Side chains at the interface of a minibinder and an IrrE-like protein

The target is an IrrE N-terminal-like domain-containing protein from Chloroflexota. Its site is mostly helical, with aromatic and aliphatic side chains among charged ones and a few loop residues. All structures and outcomes here come from computation, and none is measured in an experiment.

Target sequence: MITITREEREWFLRNLAQGLIEYMGAASPPIEVEEMLQHPPDIFGLDFGVVDMYSNLWDATFARPPSRRGSIFVRVNLTPVQRRFALAREILSAMITSKHGQVLGLGDILMDWLQESAEYFARHLLAPEPMVEVFQENGSDPVRFAKEFGIPKEIAEKRLNDVIL

Starting binder, 79 residues: RRRRSKYGDAADEAARRTLVRLTLRLAIVARGREAVMERIREELSEDYYRRAERDVEEIEEENAYGSGTPEERRRLAAQ

Every edit is in the binder. Each mutant is compared with the parent, the best design so far, and its edits carry forward only if it becomes the new parent.

What happens with A27H and R31I? In binder helix 1, Ala27 rests on target Leu104, and Arg31 forms a salt bridge with target Asp108. Predicted affinity is lower. The histidine hydrogen-bonds to the backbone of target Leu104 and Gly105, while the isoleucine meets target Ile2. Binder Arg39 takes over the salt bridge but gives up its hydrogen bonds to the target backbone, possibly a poor trade.

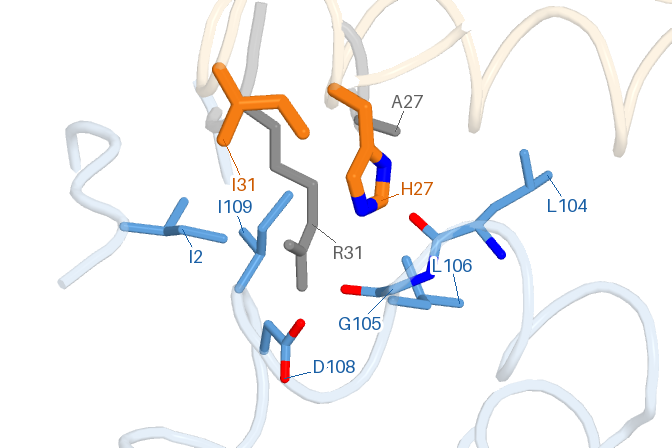
A27H and R31I near target Ile2, Leu104, Gly105 and Asp108, with old side chains gray, new ones orange and target residues blue. The close-ups each come from a single predicted structure, whose polar contacts are dashed; the description keeps to bonds found in a majority of the models.

How does K6P fare? Binder Lys6, in the opening loop, lies against target Glu35 and His39 and pairs its charge with the glutamate. The mutant is less likely to bind, by the model. Proline keeps only the histidine contact, so the missing salt bridge is a likely cause, though a stiffer loop could also matter.

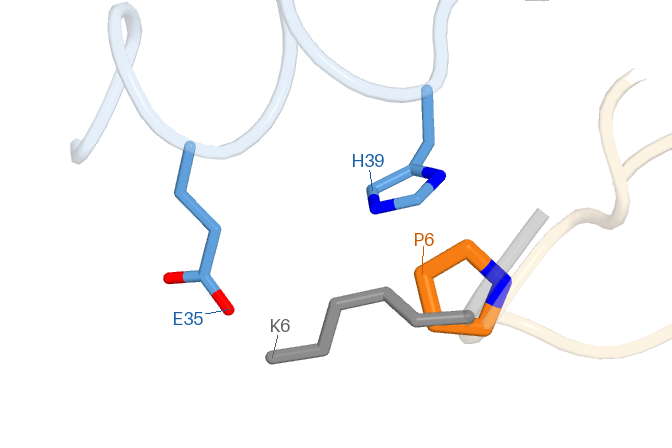
K6P beside target Glu35 and His39.

What do A30E and E43Q do together? Binder Ala30 touches target Ile109, while Glu43, in binder helix 2, contacts target Val103 and forms a salt bridge with target Lys99. The result is a large predicted loss. The model cannot place this binder reliably, so there are no new contacts to read. A charge beside a nonpolar isoleucine may be costly, but neither edit is tested alone.

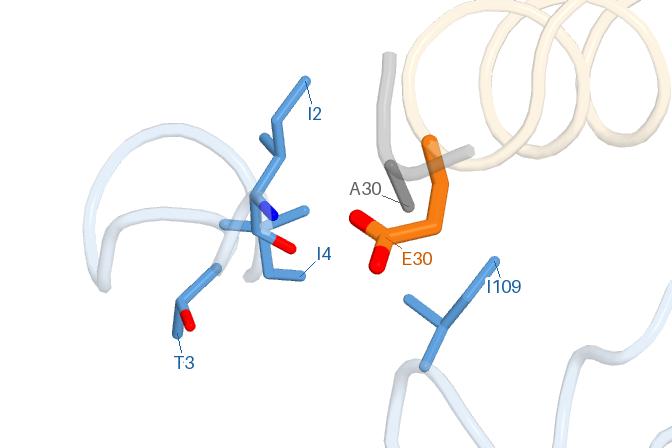
A30E with target Ile2, Thr3, Ile4 and Ile109.

What about T69S and E71S? Binder Thr69, in a loop, leans on target Trp11, and Glu71, in binder helix 4, sits against the like-charged target Glu8. Predicted affinity is much higher, and this mutant becomes the parent. Both serines hydrogen-bond to target Glu8, the tryptophan contact stays, and binder Val29 now reaches the glutamate too. Replacing repulsion with small hydrogen-bond donors probably explains the pair's effect.

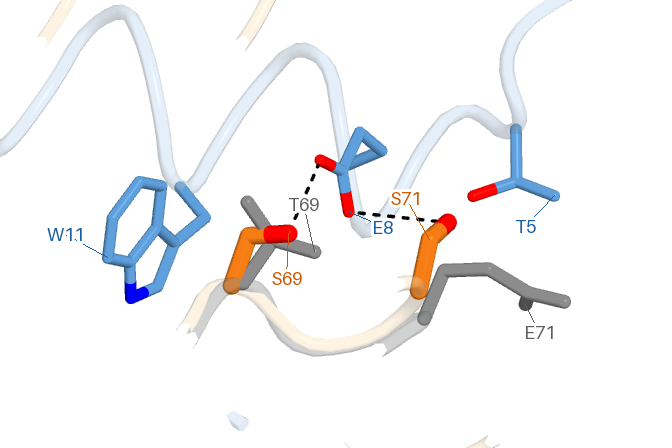
T69S and E71S with target Thr5, Glu8 and Trp11.

How does the design respond to R2L and V36L? Binder Arg2, in the opening loop, has no lasting contact, and Val36, in binder helix 2, only grazes target Leu104. By the model, the mutant is far less likely to bind. Binder Leu2 stays free and Leu36 settles on target Leu104, but binder Val20 and Thr23 lose their hold on target His100, and the threonine also leaves target Phe12. The added bulk may displace helix 1.

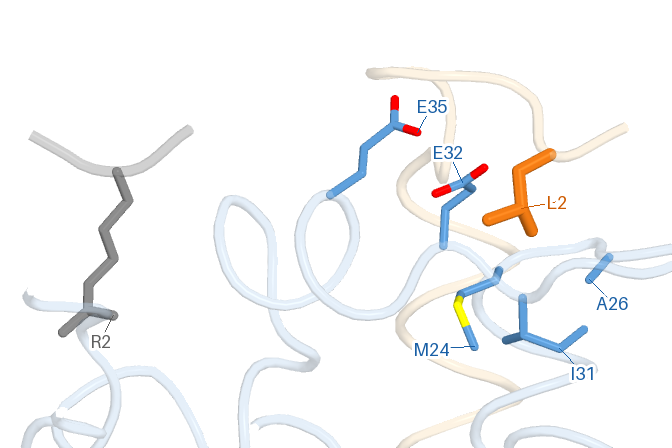
R2L, with the old binder laid onto the new pose, near target Met24, Ile31, Glu32 and Glu35.

What does L26Y change? Leu26, in binder helix 1, nestles among target Ile4, Phe12 and Ile109. Predicted affinity is about the same, so the parent keeps its leucine. Tyrosine retains those partners and adds target Glu8, Arg9 and Leu110. There seems to be room for a ring, but leucine may already supply the packing that matters.

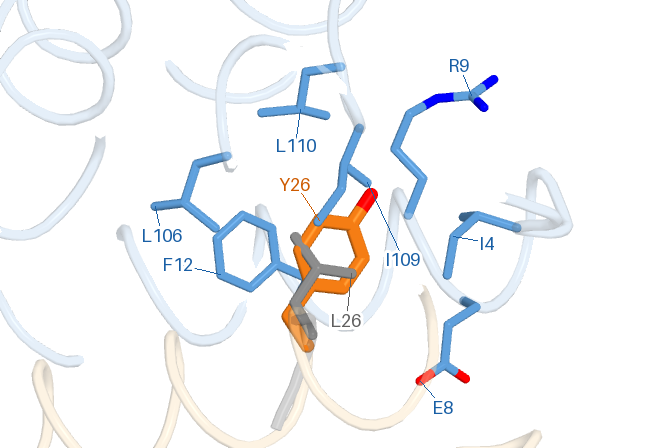
L26Y among target Ile4, Glu8, Arg9, Phe12, Ile109 and Leu110.

What comes of L22I, R31I and P70V? Leu22, in binder helix 1, touches target Trp11, Phe12 and Asn15. Binder Arg31 meets target Ile2 and Asp108, and Pro70, in binder helix 4, rests on target Glu7 and Trp11. The combination is a predicted loss. Binder Ile22 keeps its partners, but Ile31 lacks the salt bridge, Val70 drifts out of contact, and the serines lose their hydrogen bonds to target Glu8. Proline may help position those serines, though its share is uncertain.

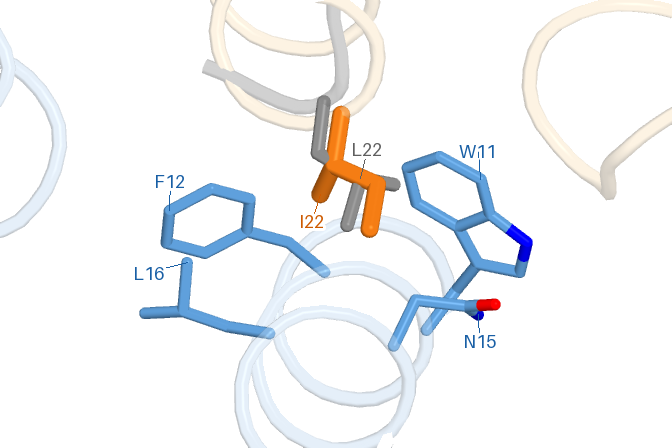
L22I with target Trp11, Phe12, Asn15 and Leu16.

How do Y7W, T23L and S69R fare? Binder Tyr7, in the opening loop, lies among target Tyr23, Met24, Met36 and His39. Thr23, in binder helix 1, touches target Phe12 and Leu106 and hydrogen-bonds to target His100, while binder Ser69 engages target Glu8 and Trp11. Predicted affinity is much lower. No dependable binding arrangement emerges, so contacts cannot explain the result. Enlarging these side chains all at once may be more than the interface accommodates.

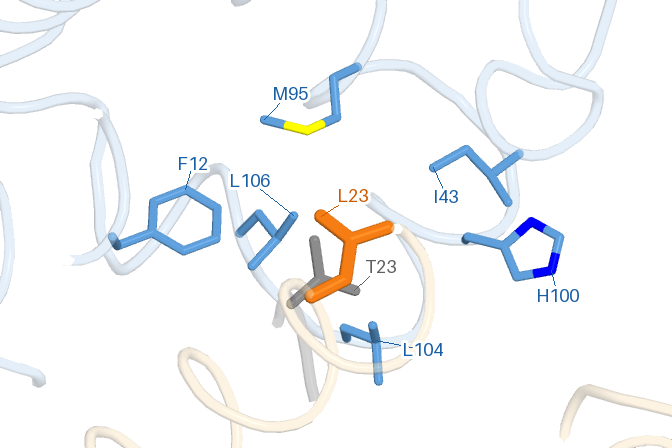
T23L with target Phe12, Met95, His100 and Leu106.

What is the effect of A15R and L19S? In binder helix 1, Ala15 touches target Tyr23, and Leu19 covers target Pro41 and Ile43. The model makes this mutant much less likely to bind. Arginine still meets the tyrosine, but serine reaches only the isoleucine, and binder Asp12 loses its hydrogen bond to the backbone of target Asp42. Reduced nonpolar cover and crowding by arginine are both plausible causes.

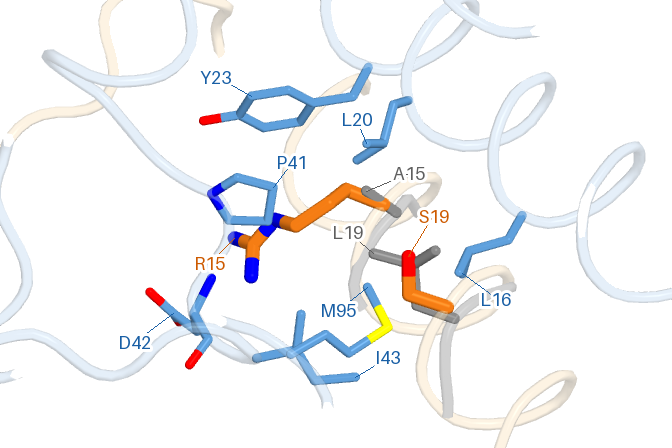
A15R and L19S with target Tyr23, Pro41, Asp42 and Ile43.

Where do D12N and V20L lead? In binder helix 1, Asp12 touches target Tyr23 and hydrogen-bonds to the backbone of target Asp42 despite their like charges. Binder Val20 contacts target Ile43 and His100. There is a predicted loss. Asparagine keeps the hydrogen bond without the repulsion, and leucine keeps valine's partners, but binder Lys6 no longer lies snugly against target Glu35 and His39. A shift in the opening loop may outweigh the relief of charge.

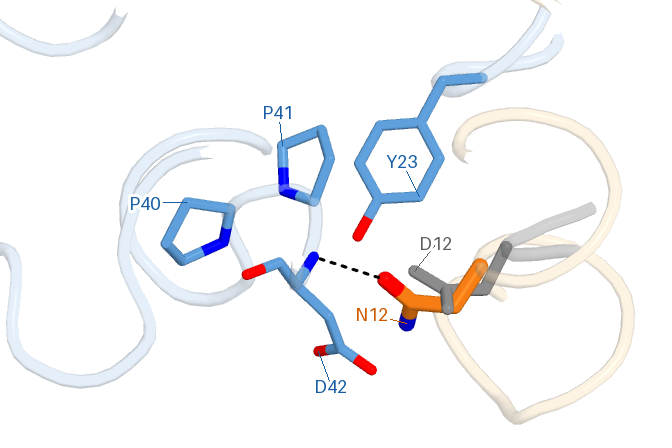
D12N with target Tyr23, Pro40, Pro41 and Asp42.

What follows from T23F, Y65R and S67L? Binder Thr23 contacts target Phe12, Leu106 and His100. Tyr65, in binder helix 3, has no regular partner, and binder Ser67, in a loop, brushes target Trp11. The mutant is more likely to bind, by the model, and becomes the parent. Phenylalanine gives up the histidine hydrogen bond but fits against target Phe12, Leu16, Ile43, Met95, His100, Gly101 and Leu106. The other new side chains add no contacts, so filling this largely nonpolar pocket is the likeliest reason, although no mutant isolates it.

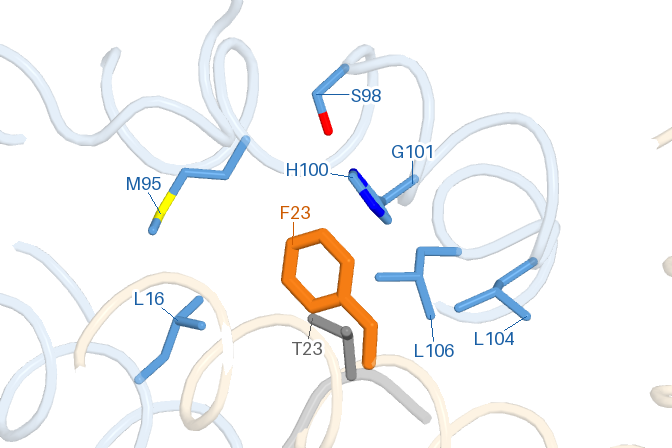
T23F among target Leu16, Met95, His100, Gly101 and Leu106.

What do K6R, L26F and E57D bring? Binder Lys6 engages target Glu35 and His39, binder Leu26 touches target Ile4, Phe12, Leu106 and Ile109, and Glu57, in binder helix 3, has no stable contact. Predicted affinity is essentially unchanged, and the parent stays. Arginine preserves the salt bridge, phenylalanine trades target Leu106 for Leu110, and aspartate remains free. Each appears to do much the same job as its predecessor.

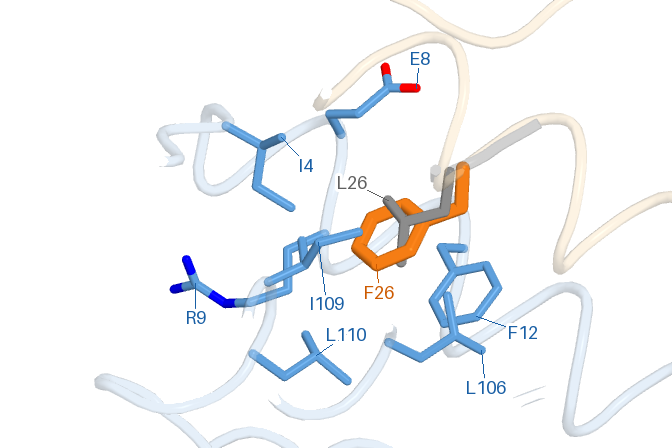
L26F with target Ile4, Phe12, Leu106, Ile109 and Leu110.

What does Y48E do? In the parent, Tyr48 of binder helix 3 leans on target His100. The edit gives a predicted gain and is carried forward. Glutamate hydrogen-bonds to that histidine, which suggests that a carboxylate suits this polar ring better than an aromatic neighbor does.

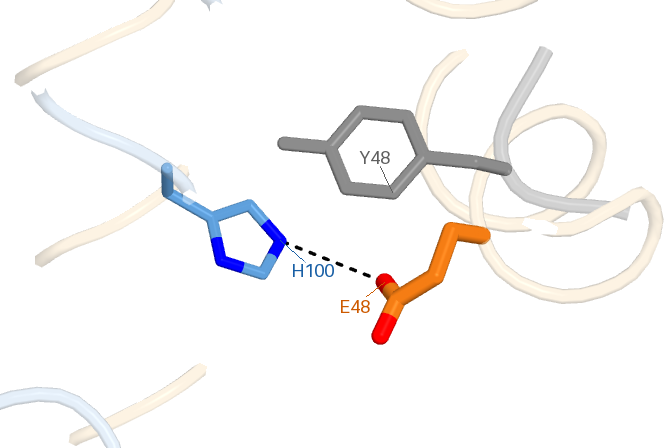
Y48E beside target His100.

How does L67R compare? Binder Leu67 only skims target Trp11 from its loop. The model finds the mutant about as likely to bind, so leucine stays. Arginine makes the same glancing contact, probably too little to matter. The hydrogen bond from binder Glu48 to target His100 also disappears, so that bond alone may not explain the glutamate's advantage.

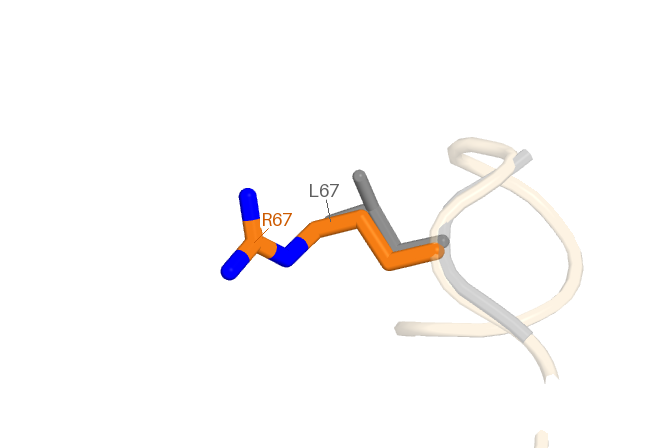
L67R, with no target residue close enough to be drawn.

What results from V36F and S71Q? Binder Val36 scarcely reaches target Leu104, and binder Ser71 hydrogen-bonds to target Glu8 through both side chain and backbone. Predicted affinity is lower. Glutamine keeps the backbone bond but turns its side chain to target Thr5. Phenylalanine presses on target Leu104, which binder Ala27 and Ile40 no longer touch. As with V36L, bulk here may displace neighbors, though both mutants carry another edit.

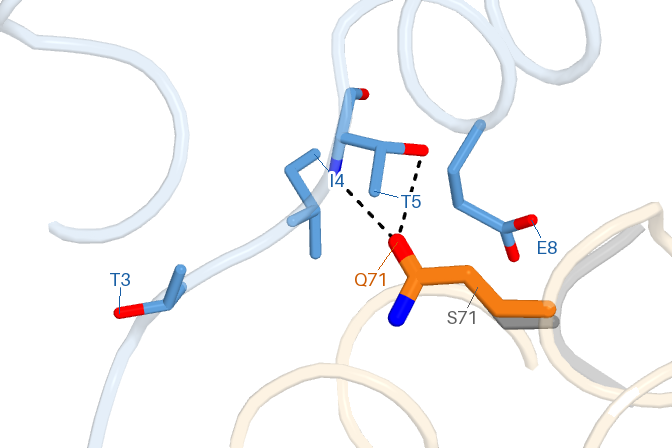
S71Q with target Thr3, Ile4, Thr5 and Glu8.

What happens with L26V, L44K and G68N? Binder Leu26 contacts target Ile4, Phe12 and Ile109. In the binder's loops, Leu44 rests on target Lys99 and Val103, and Gly68 grazes target Trp11. A large predicted loss follows. Valine reaches only the phenylalanine, the new lysine sits near the like-charged target Lys99, and asparagine stays peripheral. Lost packing and charge repulsion could both contribute.

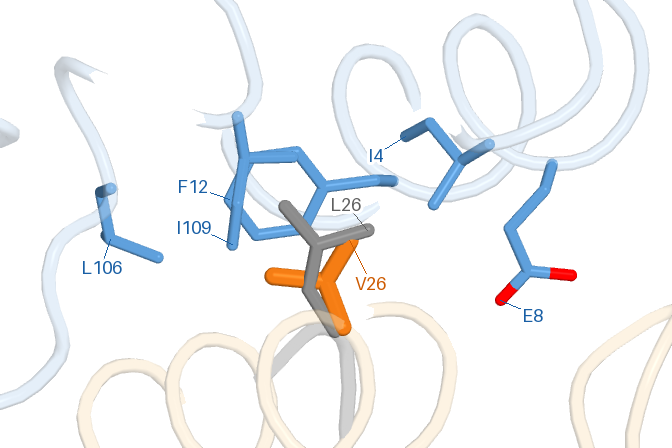
L26V with target Ile4, Phe12 and Ile109.

The best design overall is the Y48E mutant, which also carries T23F, Y65R, S67L, T69S and E71S. Its predicted affinity is much higher than that of the start, and its interface is modelled with confidence.

Final sequence: RRRRSKYGDAADEAARRTLVRLFLRLAIVARGREAVMERIREELSEDEYRRAERDVEEIEEENARGLGSPSERRRLAAQ

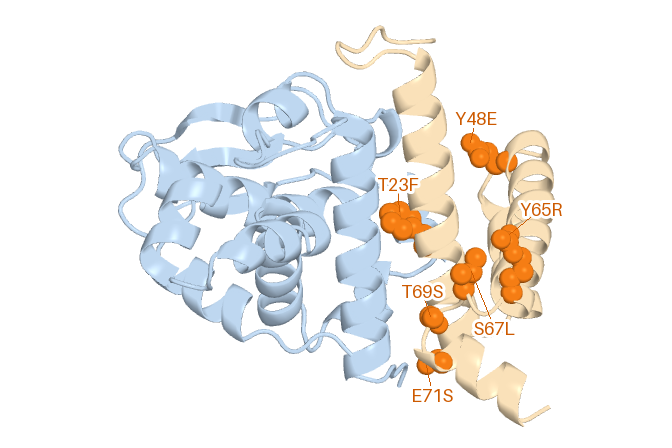
The whole final complex, with the target pale blue, the binder pale orange and side chains that differ from the start as orange spheres.

What does this target want from a binder? The predictions favor a nonpolar face on binder helix 1: leucines at 19 and 22, phenylalanine at 23 in the pocket by target Phe12, Met95 and His100, and leucine or an aromatic ring at 26. Around it they favor complementary polar groups, with binder serines at 69 and 71 for target Glu8, glutamate at 48 for target His100, lysine or arginine at 6 for target Glu35, and arginine at 31 for target Asp108. Binder Tyr7, Leu44 and Pro70 supply further packing.

The predictions disfavor proline at binder position 6. With less certainty, because the edits come in groups, they also argue against like charges facing target Glu8 or Lys99, smaller side chains at binder positions 19 and 26, a negative charge at 30, and added bulk at 27 or 36.